# Changing an antibody Fv against a Nitrosomonas copper chaperone

The target is a small copper chaperone from Nitrosomonas, and the binder is an antibody Fv modelled against its helical face.

Target sequence: MIQTTLIKIGGMTCMGCVKSIQTILDGTSGINQVEISLDQALATIQHDPAIVDVDQLKAIIEDTGFEIINE

Starting design: VH: EVQLVESGGGLVQPGGSLRLSCAASGYIFGNFRINWVRQAPGKGLEWVGRIYLKSGRKQYSGKFKGRFTISADTSKNTAYLQMNSLRAEDTAVYYCARLPRPMADEEDVWGQGTLVTVSS VL: DIQMTQSPSSLSASVGDRVTITCRSSQSNQNGNGNYNLEWYQQKPGKAPKLLIYKASNLQSGVPSRFSGSGSGTDFTLTISSLQPEDFATYYCFQNGFTSATFGQGTKVEIK

This is the structural model for those sequences.
């Protein structure tokens, strides 16, 4: 089952940051598609939650050094 | 200079429960995460799971389903490993460790380990 | 789940020998700059492990230059170019991924 999850990301200030997060997520099993907007500070992620759930997606982003904004 | 100190190990009977603590001290910066790693006598290292102290997010080895729970108290910079329904095979030294993150240039920091013995 | 298999399980060697330890993962770890999230640890009896190599080939600060890591795809190697007395220990490879982590079973390096 494929799910679309929106995650707000704090501390993301440049396109280098976007590329870093994009690369890590693109290489993660269970992720079909990732779109990251610097202007909106937002990641839009299509994934199979049976393989990688929302908490794991947030942990991956945190491992890149950025914060998860809980809204 | 982060320091990690485990506590709470000891002798426990089969079927019992035990909670281990991992107290972090020193400067905590960013997404600090604590791993639990165990080593049975004469055996290799086994990753149990980890927790992100700031967010409380957790990840587990598939081998430890349902019996072990990782938690944290962020006000104390302390992670916990709750172990339930303990068996003789859970006898091990339990370490907590900060291990490198993929995008950070970090040194590994290990506690001294705490021995858990499950025996009648 | 990713399985990590080390070879050999143990070896005997003399001071000055070149030692090679291999680690195979059940799935490719290639992402971005190739081999990353693959680490090597050294452990001596009664002590906590110590990181030697991170991101497959990067030498950790304070680790002697006789240690090196290499590899690609699913096959990784730790090399000690000239074994020293303090290098007799057990060595572990470790897949330290974003969603899970796994140690290899270890390789014991013993004095001959």
């Amino acid at each position: 089952m494929i799910q679309t999850t929106l995650i707000k990301i704090g501390g993301m200030t440049c396109m280098g940051c976007v590329k870093s997060i994009q690369t890590i997520l693109d290489g993660t099993s269970g992720i079909n598609q990732v779109e990251i907007s610097l202007d909106q500070a937002l990641a839009t992620i299509q994934h199979d939650p049976a393989i990688v759930d929302v908490d794991q997606l947030k942990a991956i982003i945190e491992d890149t050094g950025f914060e998860i904004i809980n809204e | 200079e982060v320091q990690l100190v485990e506590s709470g190990g000891g002798l426990v009977q089969p079927g019992g429960s035990l909670r281990l603590s991992c107290a972090a001290s020193g400067y905590i910066f960013g997404n600090f995460r604590i791993n639990w790693v165990r080593q049975a006598p004469g055996k290799g290292l086994e990753w149990v799971g980890r927790i992100y102290l700031k967010s409380g997010r957790k990840q587990y080895s598939g081998k430890f389903k349902g019996r072990f729970t990782i938690s944290a108290d962020t006000s104390k910079n302390t992670a916990y490993l709750q172990m339930n329904s303990l068996r003789a095979e859970d006898t091990a030294v339990y370490y907590c460790a900060r291990l490198p993150r993929p995008m950070a240039d970090e040194e590994d920091v290990w506690g001294q380990g705490t021995l858990v013995t499950v025996s009648s | 789940d990713i399985q990590m298999t080390q070879s050999p399980s143990s070896l005997s060697a003399s001071v000055g020998d070149r030692v090679t330890i291999t680690c195979r993962s059940s799935q490719s770890n290639q992402n971005g700059n190739g081999n990353y999230n693959l680490e090597w640890y050294q452990q001596k009896p009664g002590k906590a492990p110590k990181l030697l190599i991170y991101k497959a080939s990067n030498l950790q600060s304070g680790v002697p230059s006789r240690f090196s890591g290499s590899g690609s795809g699913t096959d990784f190697t730790l090399t000690i170019s000239s074994l020293q007395p303090e290098d007799f220990a057990t060595y572990y490879c470790f897949q330290n991924g974003f969603t899970s982590a796994t140690f290899g079973q270890g390789t014991k390096v013993e004095i001959k």

The site includes the target's acidic E62 and D63, with nonpolar I24, A59 and I60 alongside. Binder residues are marked VH or VL, and all others belong to the target. Numbering is sequential along each chain, without an antibody scheme.

All structures and binding outcomes here are computational estimates, and none has been measured. Each candidate is made from, and compared with, the best design so far, called the reference.

## VH R57K

VH R57, in CDR-H2, lies against target D55, K58 and A59 and forms a salt bridge with E62. According to the model, lysine here likely diminishes binding, so the starting design remains the reference.

No reliable pose emerges. Since lysine keeps the positive charge, arginine's longer reach or flat guanidinium group may matter too.

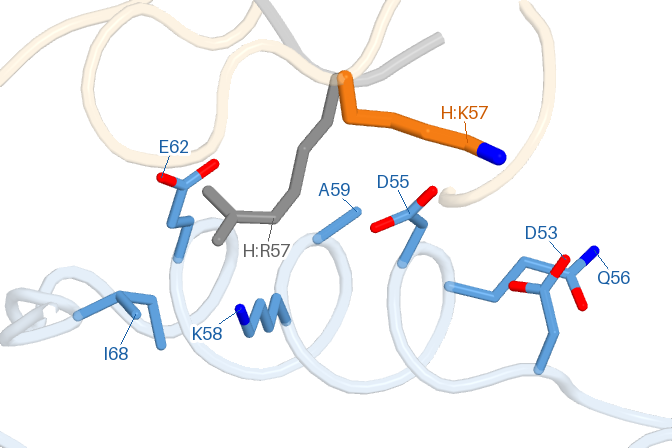
VH R57K, with the old side chain gray, the new one orange, and target residues including D55, K58 and E62 blue. These views use one predicted model apiece and draw its polar contacts as dashes; only those that persist from model to model count as bonds in the text.

## VL N31Y

VL N31, in CDR-L1, makes no consistent target contact. If the binder takes on tyrosine here, its engagement is predicted to be enhanced, and this candidate becomes the reference.

The tyrosine only grazes target G27, too little to explain the gain clearly.

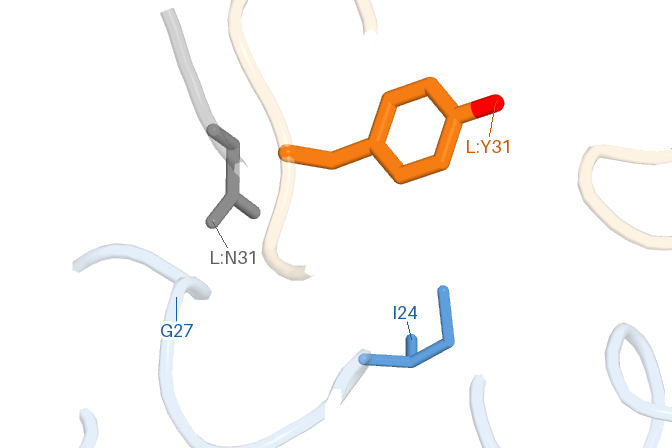
VL N31Y near target I24 and G27, with the old binder laid onto the new pose.

## VH R33T + VH R57I

VH R33, in CDR-H1, forms a salt bridge with target D63, while VH R57 now pairs with D55 and E62. The candidate's predicted grip is far looser than before, and both arginines stay.

Its placement is uncertain. Removing positive charges that face an acidic patch is a plausible cause, though the changes cannot be judged separately.

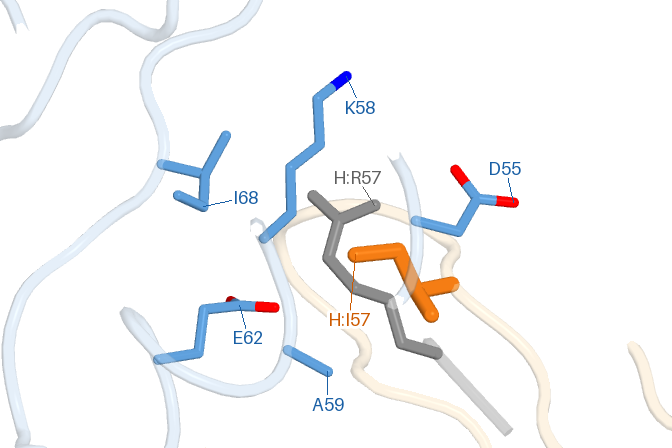
VH R57I beside target D55, K58, A59 and E62.

## VH Y52R

VH Y52, in CDR-H2, rests against target A59, E62 and D63 and hydrogen-bonds to D63. If the change goes ahead, the reference is expected to be outperformed as a binder, so VH R52 is carried forward.

Arginine keeps the A59 contact and forms a salt bridge with D63, probably suiting that carboxylate better than a neutral hydroxyl does. Elsewhere, VH Q59 gains a hydrogen bond to Q56, while VH P102 eases away from D63 and VL T99 from Q56.

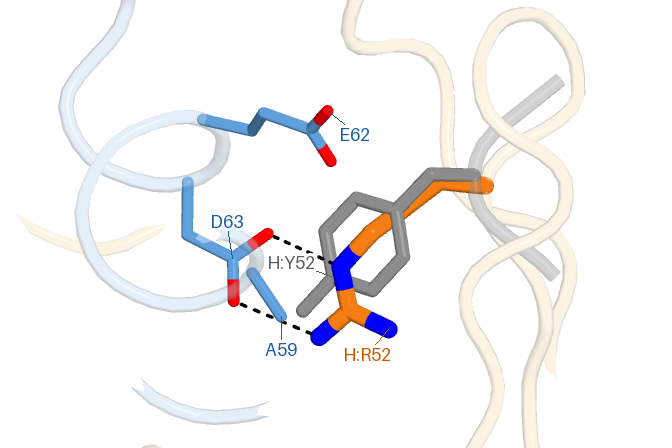
VH Y52R beside target A59, E62 and D63.

## VH S55D + VH P102M

VH S55, in CDR-H2, hydrogen-bonds to target E62, and VH P102, in CDR-H3, just brushes D63. With both changed, computed affinity falls sharply, and the reference stands.

The model settles on no dependable pose. Aspartate may repel E62, and losing proline may loosen the loop, but this pair cannot distinguish those effects.

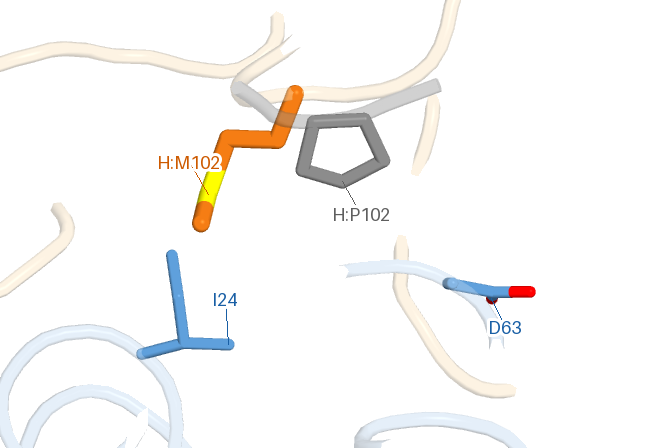
VH P102M near target I24 and D63, with the candidate laid onto the earlier pose.

## VH N31L

VH N31, in CDR-H1, touches target E62 and hydrogen-bonds to its backbone. The model suggests that leucine has little effect on binding, and the reference is unchanged.

Leucine makes no lasting contact, so the asparagine's hydrogen bond appears dispensable.

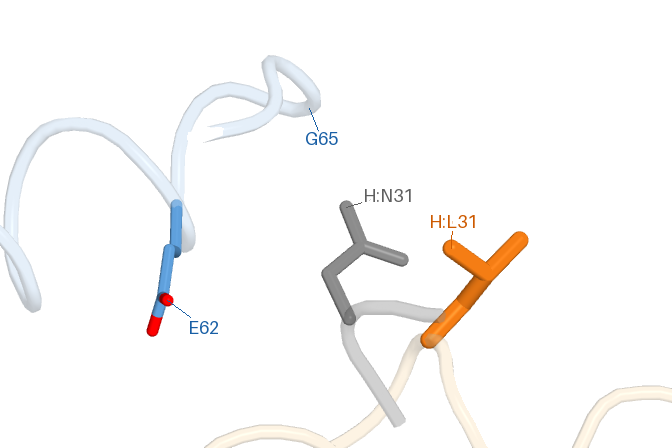
VH N31L near target E62 and G65.

## VH R33Y

VH R33 sits against target D63 in a salt bridge. With tyrosine there, engagement is predicted to be severely impaired, so arginine stays.

Tyrosine still touches D63 and hydrogen-bonds to it, but a neutral group seems a poor substitute for the charge. VH R52 also shifts from A59 toward E62, and the hydrogen bonds from VH N31 and VH Q59 disappear.

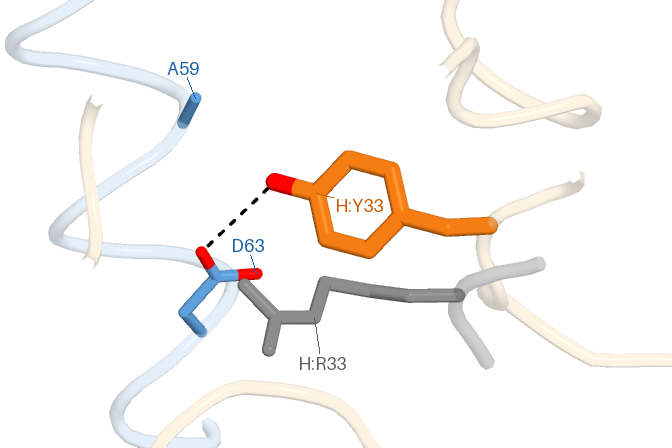
VH R33Y beside target A59 and D63.

## VH S55H + VH R101H

VH S55 hydrogen-bonds to target E62, while VH R101, in CDR-H3, skims E62, D63 and G65. This candidate's modelled grip is much looser, and neither change is kept.

VH H55 leans on E62 and hydrogen-bonds to E67 instead. VH H101 settles against D63, where VH R33 loses its close packing. Either histidine could be disturbing the fit around the acidic pair.

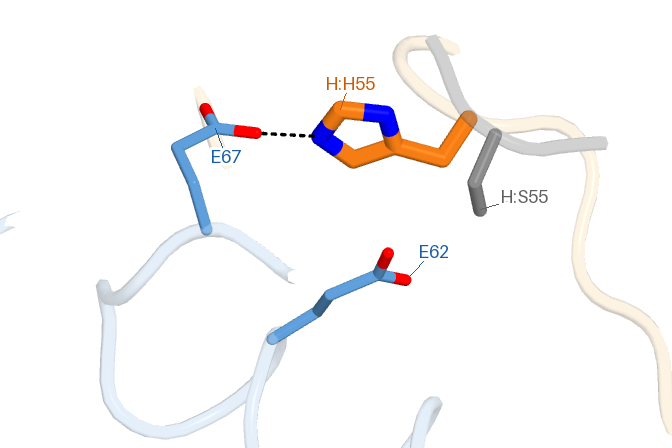
VH S55H beside target E62 and E67.

## VH S55D

Here VH S55, the hydrogen-bond partner of target E62, becomes aspartate with no accompanying change. The reference is predicted to remain the better binder by far, and is retained.

No trustworthy pose is available, but replacing a hydroxyl with a carboxylate next to E62 probably turns attraction into repulsion. This change alone could account for the earlier result with VH P102M.

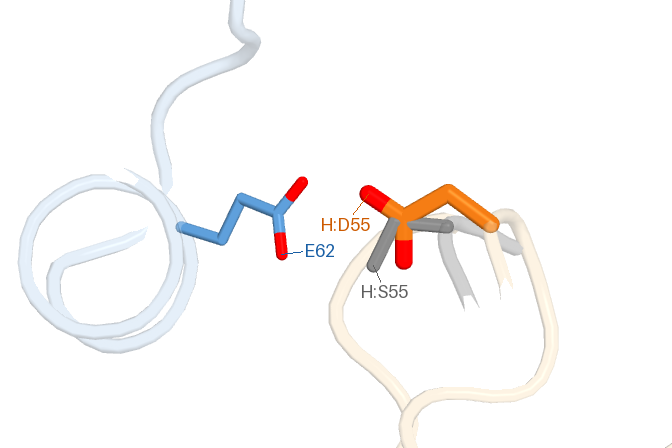
VH S55D near target E62, with the candidate laid onto the earlier pose.

## VH N31S + VH R52Y

VH N31 hydrogen-bonds to the backbone of target E62, and VH R52 touches A59 and pairs with D63. With both changes, predicted affinity drops far below that of the reference, which stays.

Serine only brushes E62 and G65. Tyrosine recovers its former contacts, but the VH R52 salt bridge and the bond from VH Q59 to Q56 are gone. This fits a preference for arginine, although serine may share the cost.

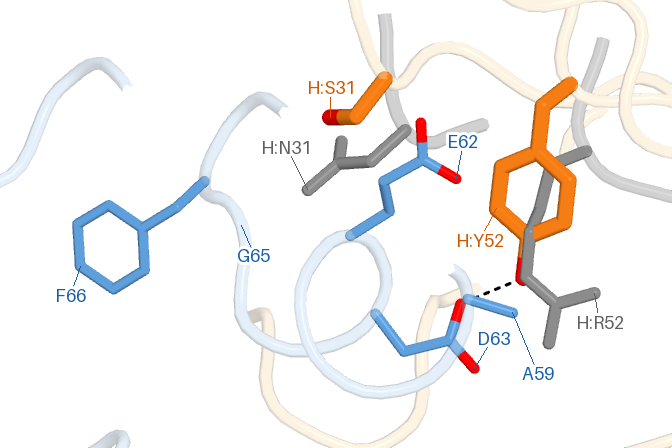
VH R52Y + VH N31S near target A59, E62, D63 and G65.

## VH R57D + VH P102Y

VH R57 forms salt bridges with target D55 and E62, while VH P102 scarcely reaches D63. In the model, these changes likely diminish binding greatly, so both are dropped.

The pose is unresolved. Reversing a charge beside acidic residues is a likely cause, with tyrosine's share unknown.

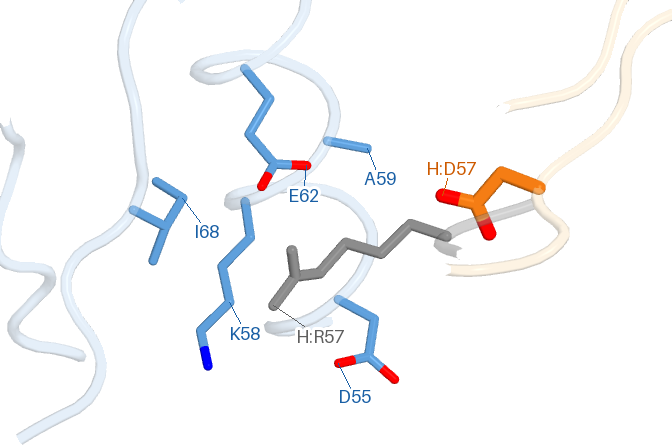
VH R57D beside target D55, K58 and E62.

## VL Q30H + VL F98K

VL Q30, in CDR-L1, has no regular target contact, and VL F98, in CDR-L3, lies against target I24 and I60. With both changes, engagement is expected to be enhanced, and the candidate becomes the reference.

VL H30 remains out of contact. VL K98 lies along I24, T28 and I60, hydrogen-bonding to T28 and the backbone of I24 and G27, while VH P102 returns to D63. Lysine's carbon chain may replace the ring's packing while its amino group adds polar bonds. That makes it the likelier contributor, though neither change is tested alone.

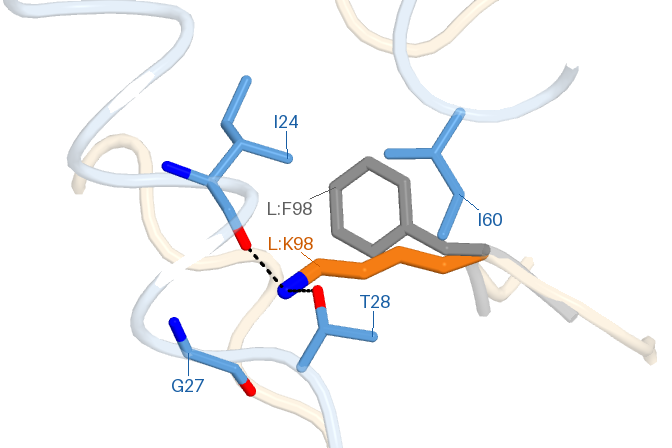
VL F98K beside target I24, G27, T28 and I60.

## VH R57G

VH R57 now rests on target K58, A59 and E62, with salt bridges to E62 and E71. The glycine candidate's computed grip is far looser, so the reference holds.

The model cannot place it reliably. Losing the side chain presumably forfeits both packing and charge pairing, outweighing any relief from repulsion by target K58.

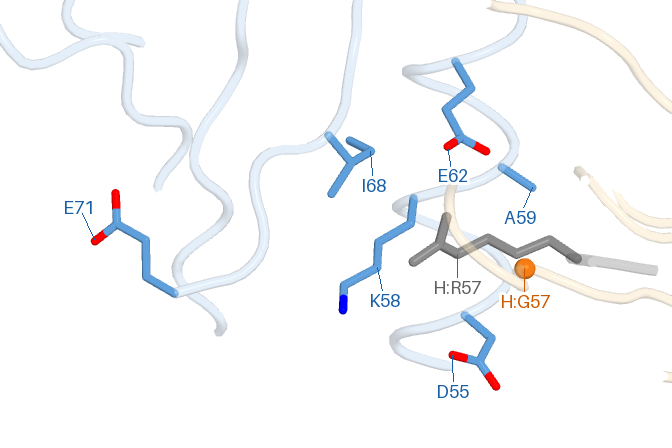
VH R57G near target K58, A59, E62 and E71.

## VH R57Y

Tyrosine replaces the same arginine, the partner of target E62 and E71. If this change goes ahead, the reference is expected to be much the better binder, so it is kept.

The ring contacts K58, A59, E62 and I68 but forms no salt bridge. Packing alone appears insufficient here.

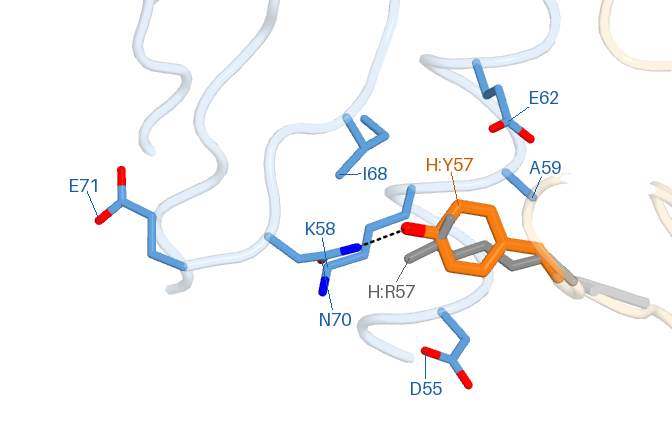
VH R57Y beside target K58, A59, E62 and I68.

## VH A104L + VL G32N

VH A104, in CDR-H3, has no stable contact, and VL G32, in CDR-L1, lightly touches target T23 and I24. With both changes, computed affinity roughly matches the reference, which stays.

Leucine grazes D63, T64 and G65, and asparagine meets D26. VH R101 takes over from VH P102 against D63. These shifts may be minor or may offset each other.

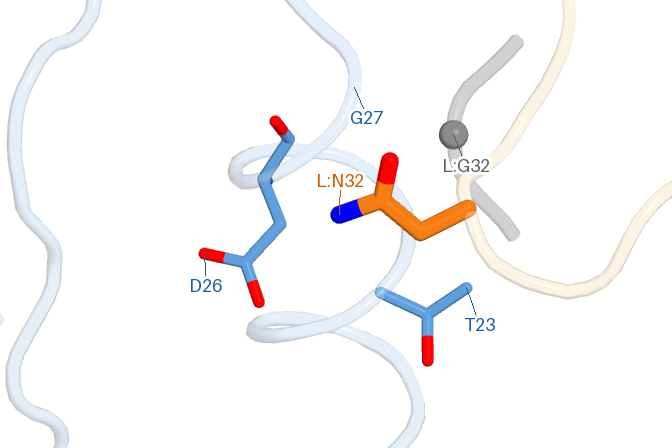
VL G32N near target T23, D26 and G27, with the old binder laid onto the new pose.

## VH R57N

VH R57, which reaches target E62 and E71, becomes asparagine. The model indicates that this likely weakens binding substantially, and arginine is retained.

No convincing pose results. Asparagine is polar, but its short, neutral side chain probably cannot replace those interactions.

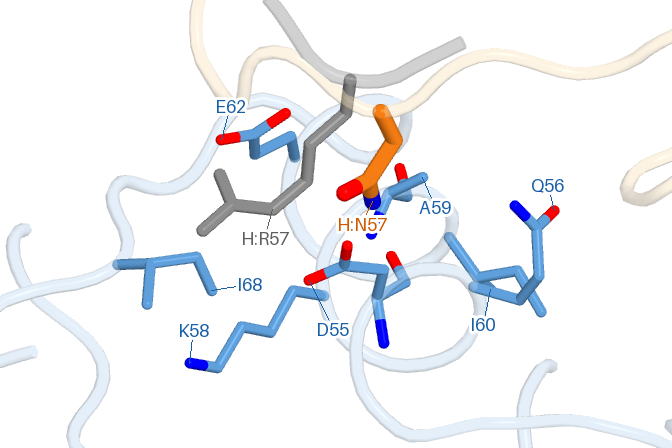
VH R57N near target D55, K58, A59 and E62, with the candidate laid onto the earlier pose.

## VL N35I

VL N35, in CDR-L1, makes no persistent target contact. With isoleucine there, engagement is predicted to be about preserved, and the reference is unchanged.

Isoleucine also stays off the target, which probably explains the result. Nearby VL N33 gains a contact with T23, to no evident benefit.

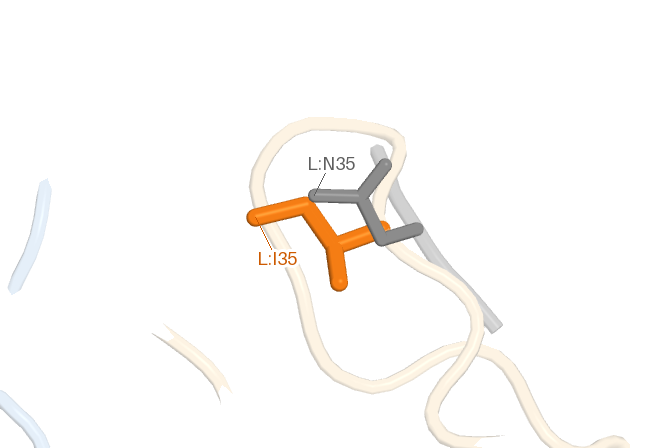
VL N35I, with no target residue close enough to be drawn.

## The final design and what the target favors

The best design carries VH Y52R + VL Q30H + VL N31Y + VL F98K. It is predicted to bind far better than the start, and its interface is modelled with confidence.

Final design: VH: EVQLVESGGGLVQPGGSLRLSCAASGYIFGNFRINWVRQAPGKGLEWVGRIRLKSGRKQYSGKFKGRFTISADTSKNTAYLQMNSLRAEDTAVYYCARLPRPMADEEDVWGQGTLVTVSS VL: DIQMTQSPSSLSASVGDRVTITCRSSQSNHYGNGNYNLEWYQQKPGKAPKLLIYKASNLQSGVPSRFSGSGSGTDFTLTISSLQPEDFATYYCFQNGKTSATFGQGTKVEIK

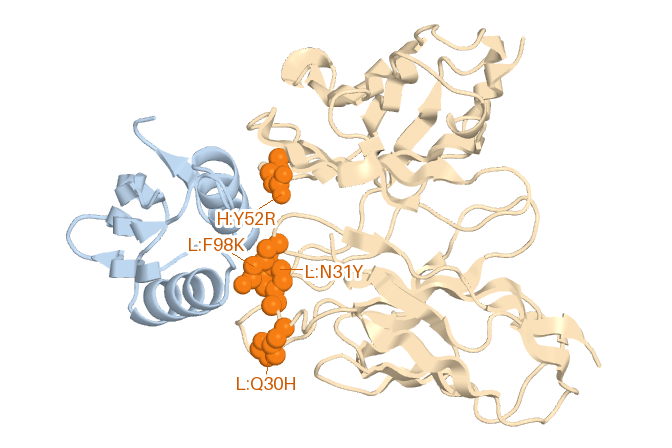
The final complex, with the target pale blue, the binder pale orange and side chains that differ from the start as orange spheres.

The predictions favor arginines facing the target's acidic patch: VH R33 and VH R52 at D63, and VH R57 at E62 and E71. At VH 57, even lysine falls short, and neutral replacements cost much more. Beside these, they favor a small hydrogen-bond donor, VH S55, at E62. VH Q59 against Q56 and VH M103 against T64 add contacts whose importance is untested.

Around target I24, the predictions favor side chains that combine nonpolar surface with a polar tip: VL Y31, which lies against I24 in the final model, and VL K98, introduced together with VL H30.

The peripheral changes VH N31L, VL N35I and VH A104L + VL G32N make little predicted difference. The predictions argue against trading the arginines for tyrosine, shortening VH R57, or placing a negative charge beside target E62.